The target, a STAS-like domain-containing protein from Roseobacteraceae: MTDNEKEGALFLNIAEEYSAFPAGRYDEDGPNNGTKFRKELLLPRLLEAIDSGRKLVVSLDGLKSCGSSFLSSAFAGLITDEKISKSKVSRNLEIRNTQPQHERYKIAIIRHISAAGQ

The starting nanobody: QVQLVESGGGLVQAGASLRLSCAASGSIFGGNWAVMGWYRQAPGKQRELVAAITAGSGYTNYADSVKGRFTISRDRAKNMVYLQMNSLKPEDTAVYYCNFLSYGPRPVEDSWGQGTQVTVSS

Computed backbone of the complex, before any changes:
Amino acid sequence: MTDNEKEGALFLNIAEEYSAFPAGRYDEDGPNNGTKFRKELLLPRLLEAIDSGRKLVVSLDGLKSCGSSFLSSAFAGLITDEKISKSKVSRNLEIRNTQPQHERYKIAIIRHISAAGQ
Amino acid sequence: QVQLVESGGGLVQAGASLRLSCAASGSIFGGNWAVMGWYRQAPGKQRELVAAITAGSGYTNYADSVKGRFTISRDRAKNMVYLQMNSLKPEDTAVYYCNFLSYGPRPVEDSWGQGTQVTVSS
């Protein structure tokens, strides 16, 4: 029995808690960029999940658009910039969508994680 | 790691059809979330997505250039993924690669086949 099973998952909805239109990599690209999202929301919650043996569920529901640079800087940046191993990311981070139109973002996120840190 | 072998490529005339097959050496339809994809690379160009299908839900995604002409499908019993390519055009000429991407409690798996050549003459 894992700590995740005992305490349940942590949650983060990008559209509700950050932006329905996230785009860009850095602050110079705009206010809803991926580095800011990573540092302010994604990383702190992922670290809490890792430290407690829980999962962080990131929901894509509600997104109206989503830039590739946002996804790369937010999610690949966990490995390239924050130095979290791919295995810790895959064990503790779940990407969830309930609508088929968001599957392309999920595929992109996982592809970015796969390509990071070679 | 899953090993992938593509087959079904060849030389055909414009307007013809081909069916590509991708055989996997391990289970691609059990376990965590996964997606199978077909990618292609023409000489001097970057590898691009052609079609993808998720292992669980069966969600399909296609490049705009192939919508309505190509169909990705899967056969869980045979551990196979297919790409039916209809109304082929010279611009479809490329090496086609099968890809398996999985995600879950274990490290990400991102496996590629060796590729199969498709050549479409005008």

The site is mostly helical. Target I107, I110 and I113 form a hydrophobic strip among the polar target residues S90, E103, K106, R111 and S114. The nanobody covers it with all three CDR loops, and its framework Y39 hydrogen-bonds to target R111.

Numbering is sequential along each chain, with no antibody scheme, and residues belong to the binder unless marked as the target's. All structures and binding effects here come from computation, not measurement. Each step mutates the template, meaning the best design so far, and mutations carry forward only when they improve on it.

## Step 1

T54 grazes target E103, and S57 hydrogen-bonds to it. Y103 lies against target S90, L93, I110 and I113 and hydrogen-bonds to the backbone of target V89 and L93. What do T54I, S57G and Y103L do together?

Computed binding goes down sharply. No reliable pose emerges, so contacts cannot show which mutation is responsible.

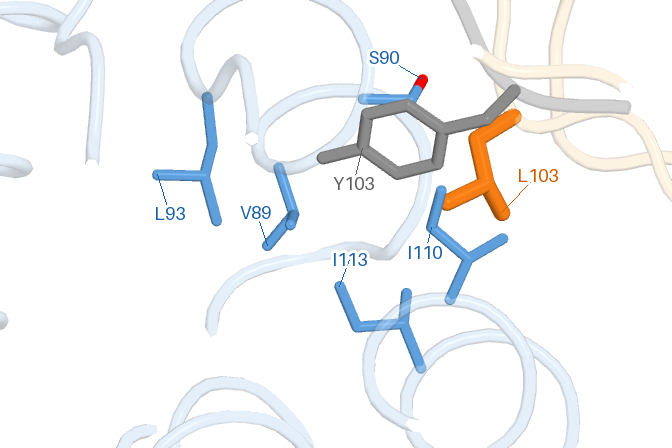
Y103L, laid onto the earlier pose, with the old side chain gray, the new one orange and target V89, S90, L93, I110 and I113 blue. Throughout, dashed lines are the polar contacts of just the one model drawn; the text counts only contacts that most of the models share.

## Step 2

W33 covers target K106, I107 and I110, N99 hydrogen-bonds to target R111, and V108 touches target S114. How does a variant with W33I, N99D and V108H fare?

It is a far poorer predicted binder, with no dependable placement. Separate parts of the interface change at once, leaving the cause open.

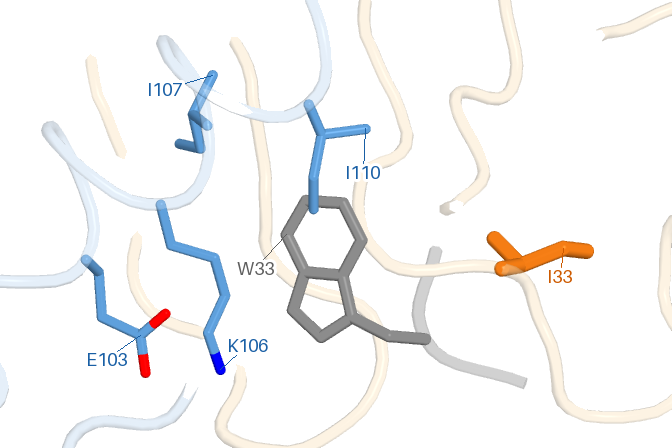
W33I beside target E103, K106, I107 and I110.

## Step 3

W33 rests on target K106, I107 and I110. In CDR3, the G104 backbone hydrogen-bonds to target S90, and P107 brushes target S87 and S90. What follows from W33M, G104S and P107G?

Computed binding goes up greatly, and this variant becomes the template. M33 meets target I95, K106 and I110, S104 keeps the backbone bond, and G107 still brushes target S90. Y59 gains target I107 and V108 gains target K86, while Y103 stops packing against target L93, as does D110 against target S114. Flexible methionine and an altered CDR3 backbone may let the loops settle better, though no single mutation can take the credit.

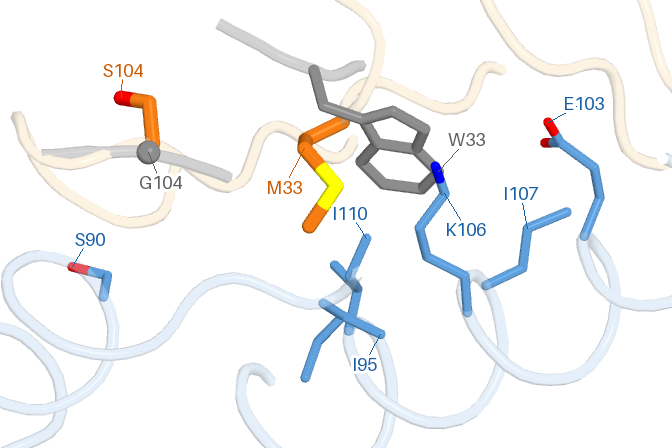
W33M and G104S with target S90, I95, E103, K106, I107 and I110.

## Step 4

A52 has no lasting contact, L101 sits against target I110 and R111, and P105 skims target K55, S90 and R91. Do A52K, L101I and P105A help or hurt?

The combination is predicted to be strongly deleterious. The nanobody adopts a different pose, in which K52 forms a salt bridge with target E16, I101 has no steady partner and A105 grazes target T98. The new charge pair apparently cannot make up for the original fit.

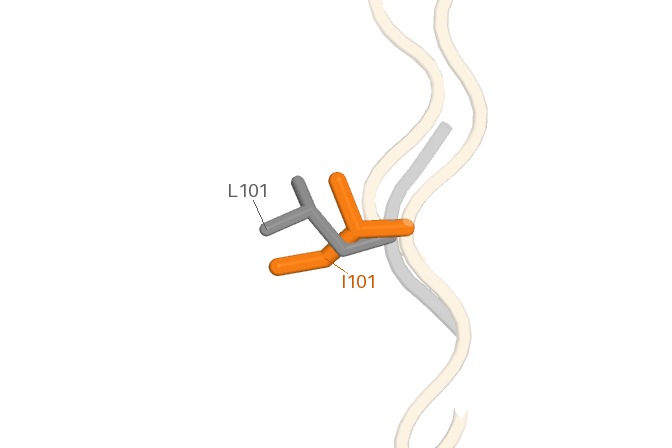
L101I, with the old binder laid onto the new pose and no target residue near enough to draw.

## Step 5

In CDR2, Y59 lies across target E103, R104 and I107. What happens when Y59G removes its side chain?

The result is a much poorer predicted binder. G59 hardly reaches target E103, and D110 loses its hydrogen bond to target S114. T54 gains a bond to target E103 and L101 reaches target S114, but these probably cannot replace the broad surface of the ring.

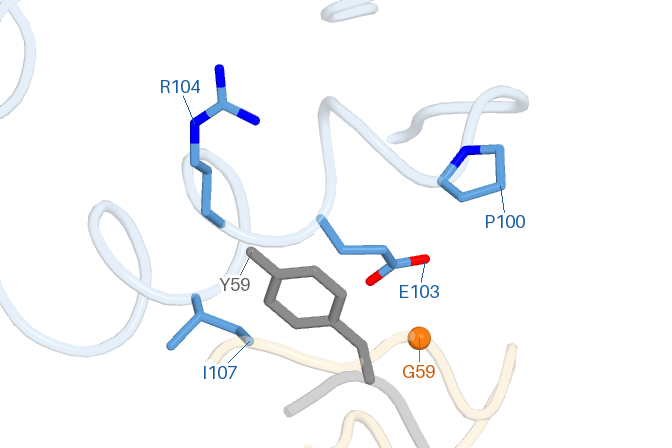
Y59G near target P100, E103, R104 and I107.

## Step 6

T54, also in CDR2, touches target I107 in this template. What is the effect of T54Y?

Computed binding goes down. Y54 hydrogen-bonds to target E103 and leans on target E103 and K106, but neither it nor Y59 now covers target I107. Despite added contacts from P105 and D110, the bulky ring seems to cost useful hydrophobic packing.

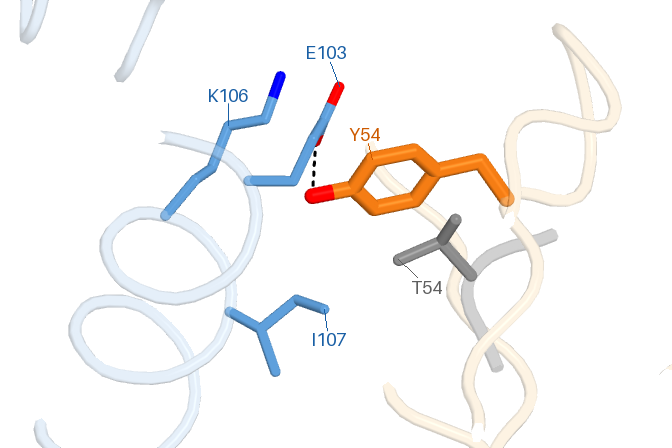
T54Y with target E103, K106 and I107.

## Step 7

S57 bonds to target E103, and V108 touches target K86 and S114. Y103 contacts target S90, I110 and I113 while bonding to the target backbone. How do S57N, Y103F and V108F compare?

They make a poorer predicted binder. N57 keeps its bond and both phenylalanines keep their packing partners, but F103 lacks the hydroxyl for the backbone bonds. L101 shifts from target R111 to target S114, and hydrogen bonds rearrange elsewhere. Any of these changes could contribute.

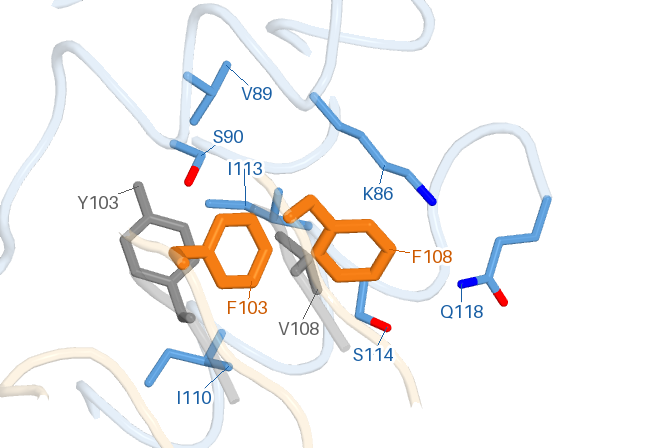
Y103F and V108F among target K86, V89, S90, I110, I113 and S114.

## Step 8

L101 in CDR3 nestles against target I110 and R111. What does L101F do on its own?

Computed binding falls steeply, and the model finds no convincing pose. Both side chains are hydrophobic, so the likely problem is shape: a broad, rigid ring may not fit where leucine meets the helix.

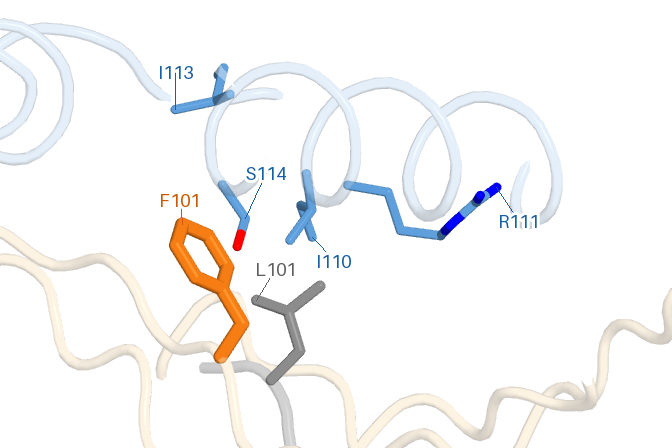
L101F beside target I110, R111, I113 and S114.

## Step 9

N32 has no steady partner, S57 bonds to target E103, and P105 lightly touches target K55, S90 and R91. What comes of N32D, S57N and P105L?

Together they are predicted to be deleterious. D32 stays unengaged, N57 keeps the bond and L105 rests on target R91, while V108 loses target K86. These modest changes do not clearly explain the decline.

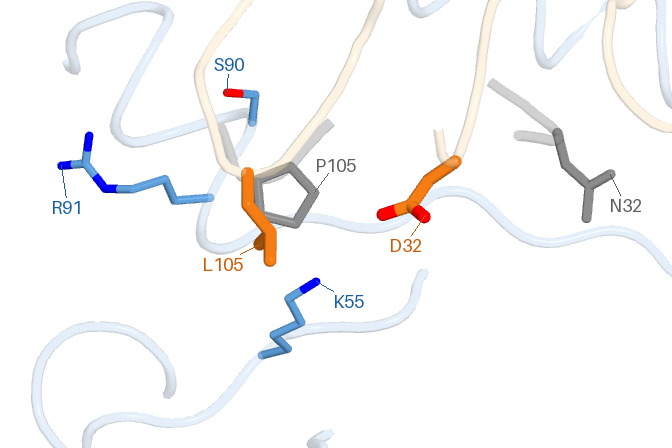
P105L and N32D with target K55, S90 and R91.

## Step 10

N32 is free of stable contacts, Y103 joins the target backbone and lies against target S90, I110 and I113, and the S104 backbone bonds to target S90. Where do N32M, Y103R and S104P lead?

They give a far poorer predicted binder whose pose is uncertain. Arginine brings charge near hydrophobic residues and proline restricts the backbone, so either could disrupt CDR3.

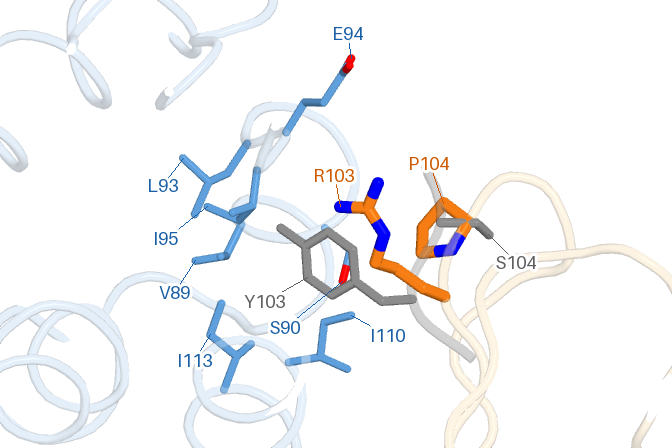
Y103R and S104P near target V89, S90, L93, I95, I110 and I113.

## Step 11

V108 lies against target K86 and S114. Does the extra carbon of V108L matter?

It does: computed binding goes down. L108 touches target I113 and S114 but leaves target K86, and Y103 adds packing against target V89. Compact valine may simply suit this edge of the site better.

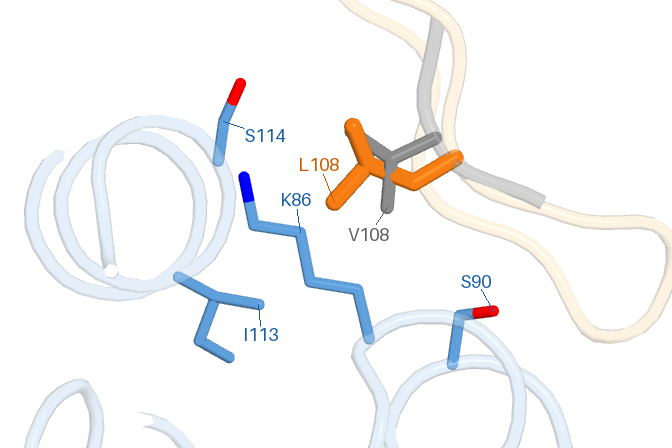
V108L with target K86, S90, I113 and S114.

## Step 12

S57 bonds to target E103, L101 contacts target I110 and R111, and Y103 spans target S90, I110 and I113 alongside its backbone bonds. What should S57R, L101V and Y103R do?

The set is predicted to be highly deleterious, and no trustworthy pose remains. Valine may fall short of the helix, or the long, charged arginines may be hard to accommodate.

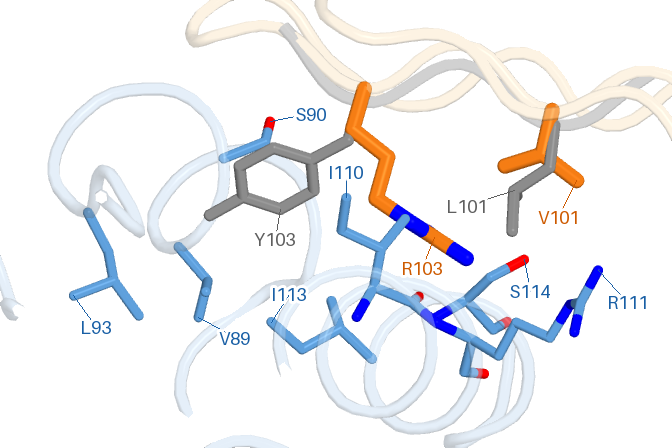
Y103R and L101V, laid onto the earlier pose, with target S90, L93, I110, R111, I113 and S114.

## Step 13

N32 in CDR1 makes no consistent contact. How does N32Y affect the design?

It is predicted to be about neutral, so the template keeps asparagine. Y32 finds no steady partner either, which probably explains why the added bulk matters so little.

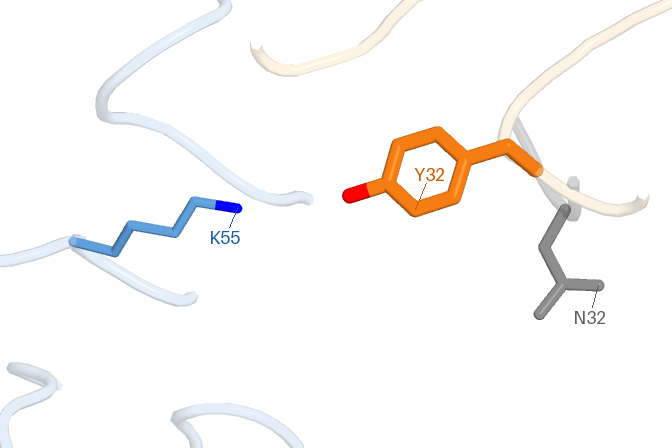
N32Y and target K55.

## Step 14

V35 touches target I107, Y103 bonds to the target backbone beside target S90, I110 and I113, and the S104 backbone holds target S90. What about V35Q, Y103W and S104F?

Computed binding drops a long way, leaving no clear placement. A polar group on the hydrophobic strip and crowding in CDR3 are both plausible causes.

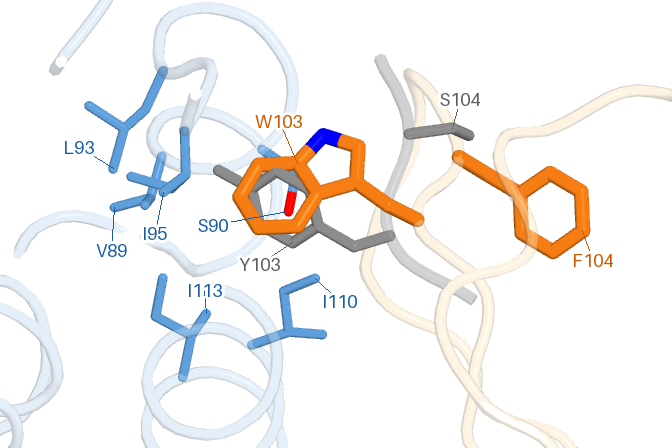
Y103W and S104F with target V89, S90, L93, I95, I110 and I113.

## Step 15

S57 engages target E103, L101 meets target I110 and R111, and Y103 has its backbone bonds and its contacts with target S90, I110 and I113. How do S57P, L101I and Y103Q turn out?

This variant is a much poorer predicted binder and cannot be placed reliably. Proline removes a hydroxyl, isoleucine moves a branch point and glutamine offers less nonpolar surface, but their effects cannot be separated.

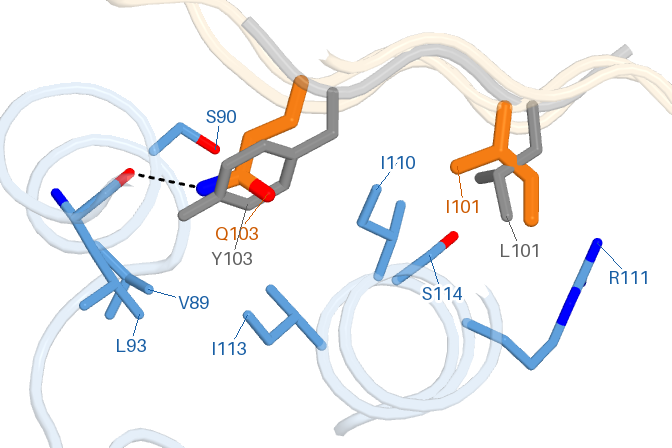
Y103Q and L101I among target S90, L93, I110, R111, I113 and S114.

## Step 16

V108 contacts target S114 and the positively charged target K86. What does V108E bring?

Computed binding goes down markedly. E108 forms a salt bridge with target K86, and N32, L101 and Y103 pick up contacts. However, M33 loses target K106, V35 loses target I107, and Y103 loses its bond to target V89. The charge pair seems to come at the expense of the wider fit.

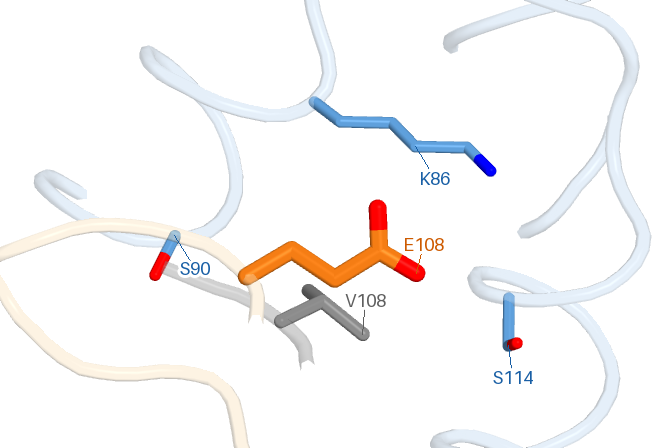
V108E beside target K86, S90 and S114.

## Step 17

Y103 hydrogen-bonds to the backbone of target V89 and L93 and rests on target S90, I110 and I113. What happens with Y103I alone?

The variant is a better predicted binder and becomes the template. I103 gives up the backbone bonds but keeps the packing. N32 now hydrogen-bonds to target K106 and the backbone of target I95, and L101 reaches target S114. Meanwhile, M33 loses target K106 and D110 loses its bond to target S114. The smaller hydrophobic side chain may cover the strip while letting CDR1 draw closer.

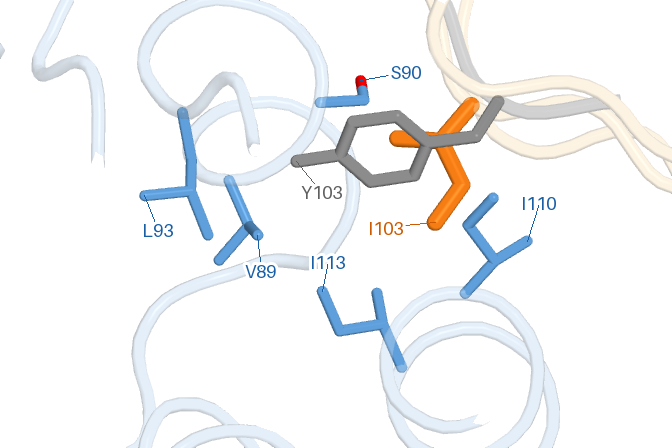
Y103I with target V89, S90, L93, I110 and I113.

## Step 18

T54 sits on target I107, L101 contacts target I110, R111 and S114, and D110 only brushes target S114. What results from T54R, L101H and D110T?

They are predicted to be strongly deleterious, with no credible pose. Larger residues at binder positions 54 and 101 have each fared poorly alone, which makes T54R and L101H suspects without clearing D110T.

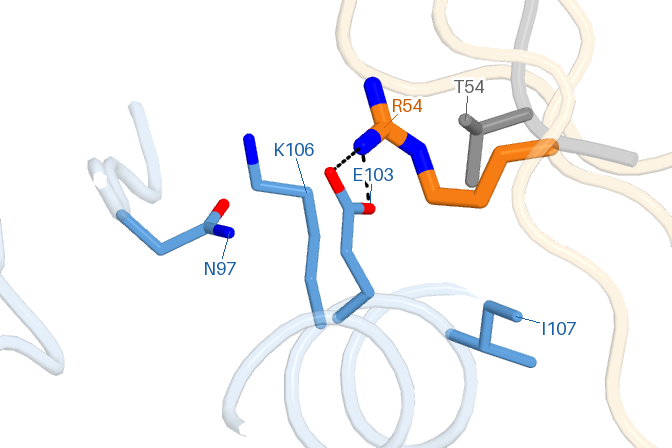
T54R near target N97, E103, K106 and I107.

## Step 19

Y59 covers target E103 and I107, I103 lies against target S90, I110 and I113, and G107 grazes target S90. How does the template respond to Y59I, I103N and G107F?

Computed binding goes down heavily, and the pose shifts. I59 moves to target T98 and P100, N103 touches and bonds to target S90 only, and F107 has no stable contact. Other contacts form, but N32 loses its hydrogen bonds and framework L49 leaves target R111. Withdrawal from the hydrophobic strip is a likely cause.

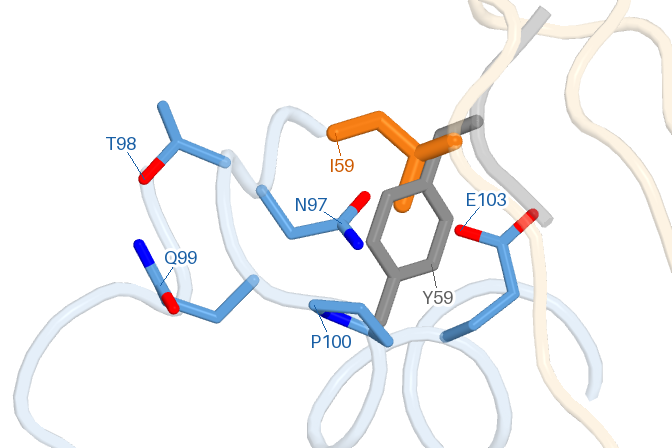
Y59I, with the old binder laid onto the new pose, beside target N97, T98, Q99, P100 and E103.

## What the target wants

The best design overall comes from step 17 and carries W33M, Y103I, G104S and P107G. It is a far better predicted binder than the starting nanobody, and its interface is modelled with confidence.

Its sequence: QVQLVESGGGLVQAGASLRLSCAASGSIFGGNMAVMGWYRQAPGKQRELVAAITAGSGYTNYADSVKGRFTISRDRAKNMVYLQMNSLKPEDTAVYYCNFLSISPRGVEDSWGQGTQVTVSS

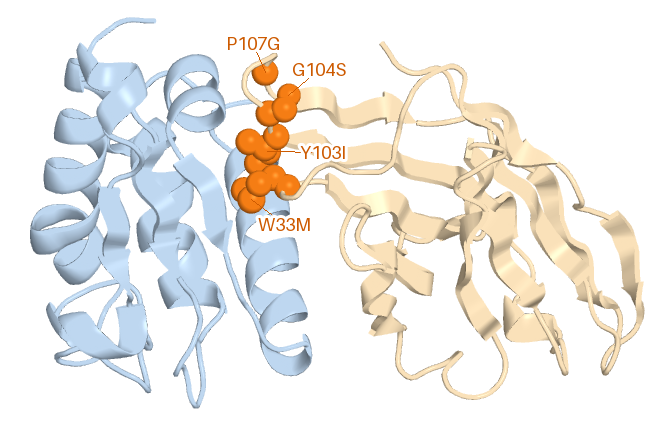
The whole final complex, with the target pale blue, the binder pale orange and side chains that differ from the start as orange spheres.

The predictions favor well-fitted nonpolar cover for the target's isoleucine strip. Binder V35, T54 and Y59 surround target I107, while binder M33, L101 and I103 converge on target I110. Single mutations support a small side chain at 54, the tyrosine ring at 59, leucine over phenylalanine at 101, isoleucine over tyrosine at 103 and compact valine at 108. M33, S104 and G107 are favored as a group.

Around this core, the favored design places hydrogen bonds from N32 to target I95 and K106, Y39 to target R111, S57 to target E103, and the S104 backbone to target S90.

The predictions argue against extra bulk at binder positions 54, 101 and 108, glutamate at 108 and removal of the ring at 59. Arginine, glutamine and asparagine at 103 also fare poorly, though they appear only alongside other mutations. On this surface, a new salt bridge or hydrogen bond is not expected to pay for uncovering the hydrophobic strip.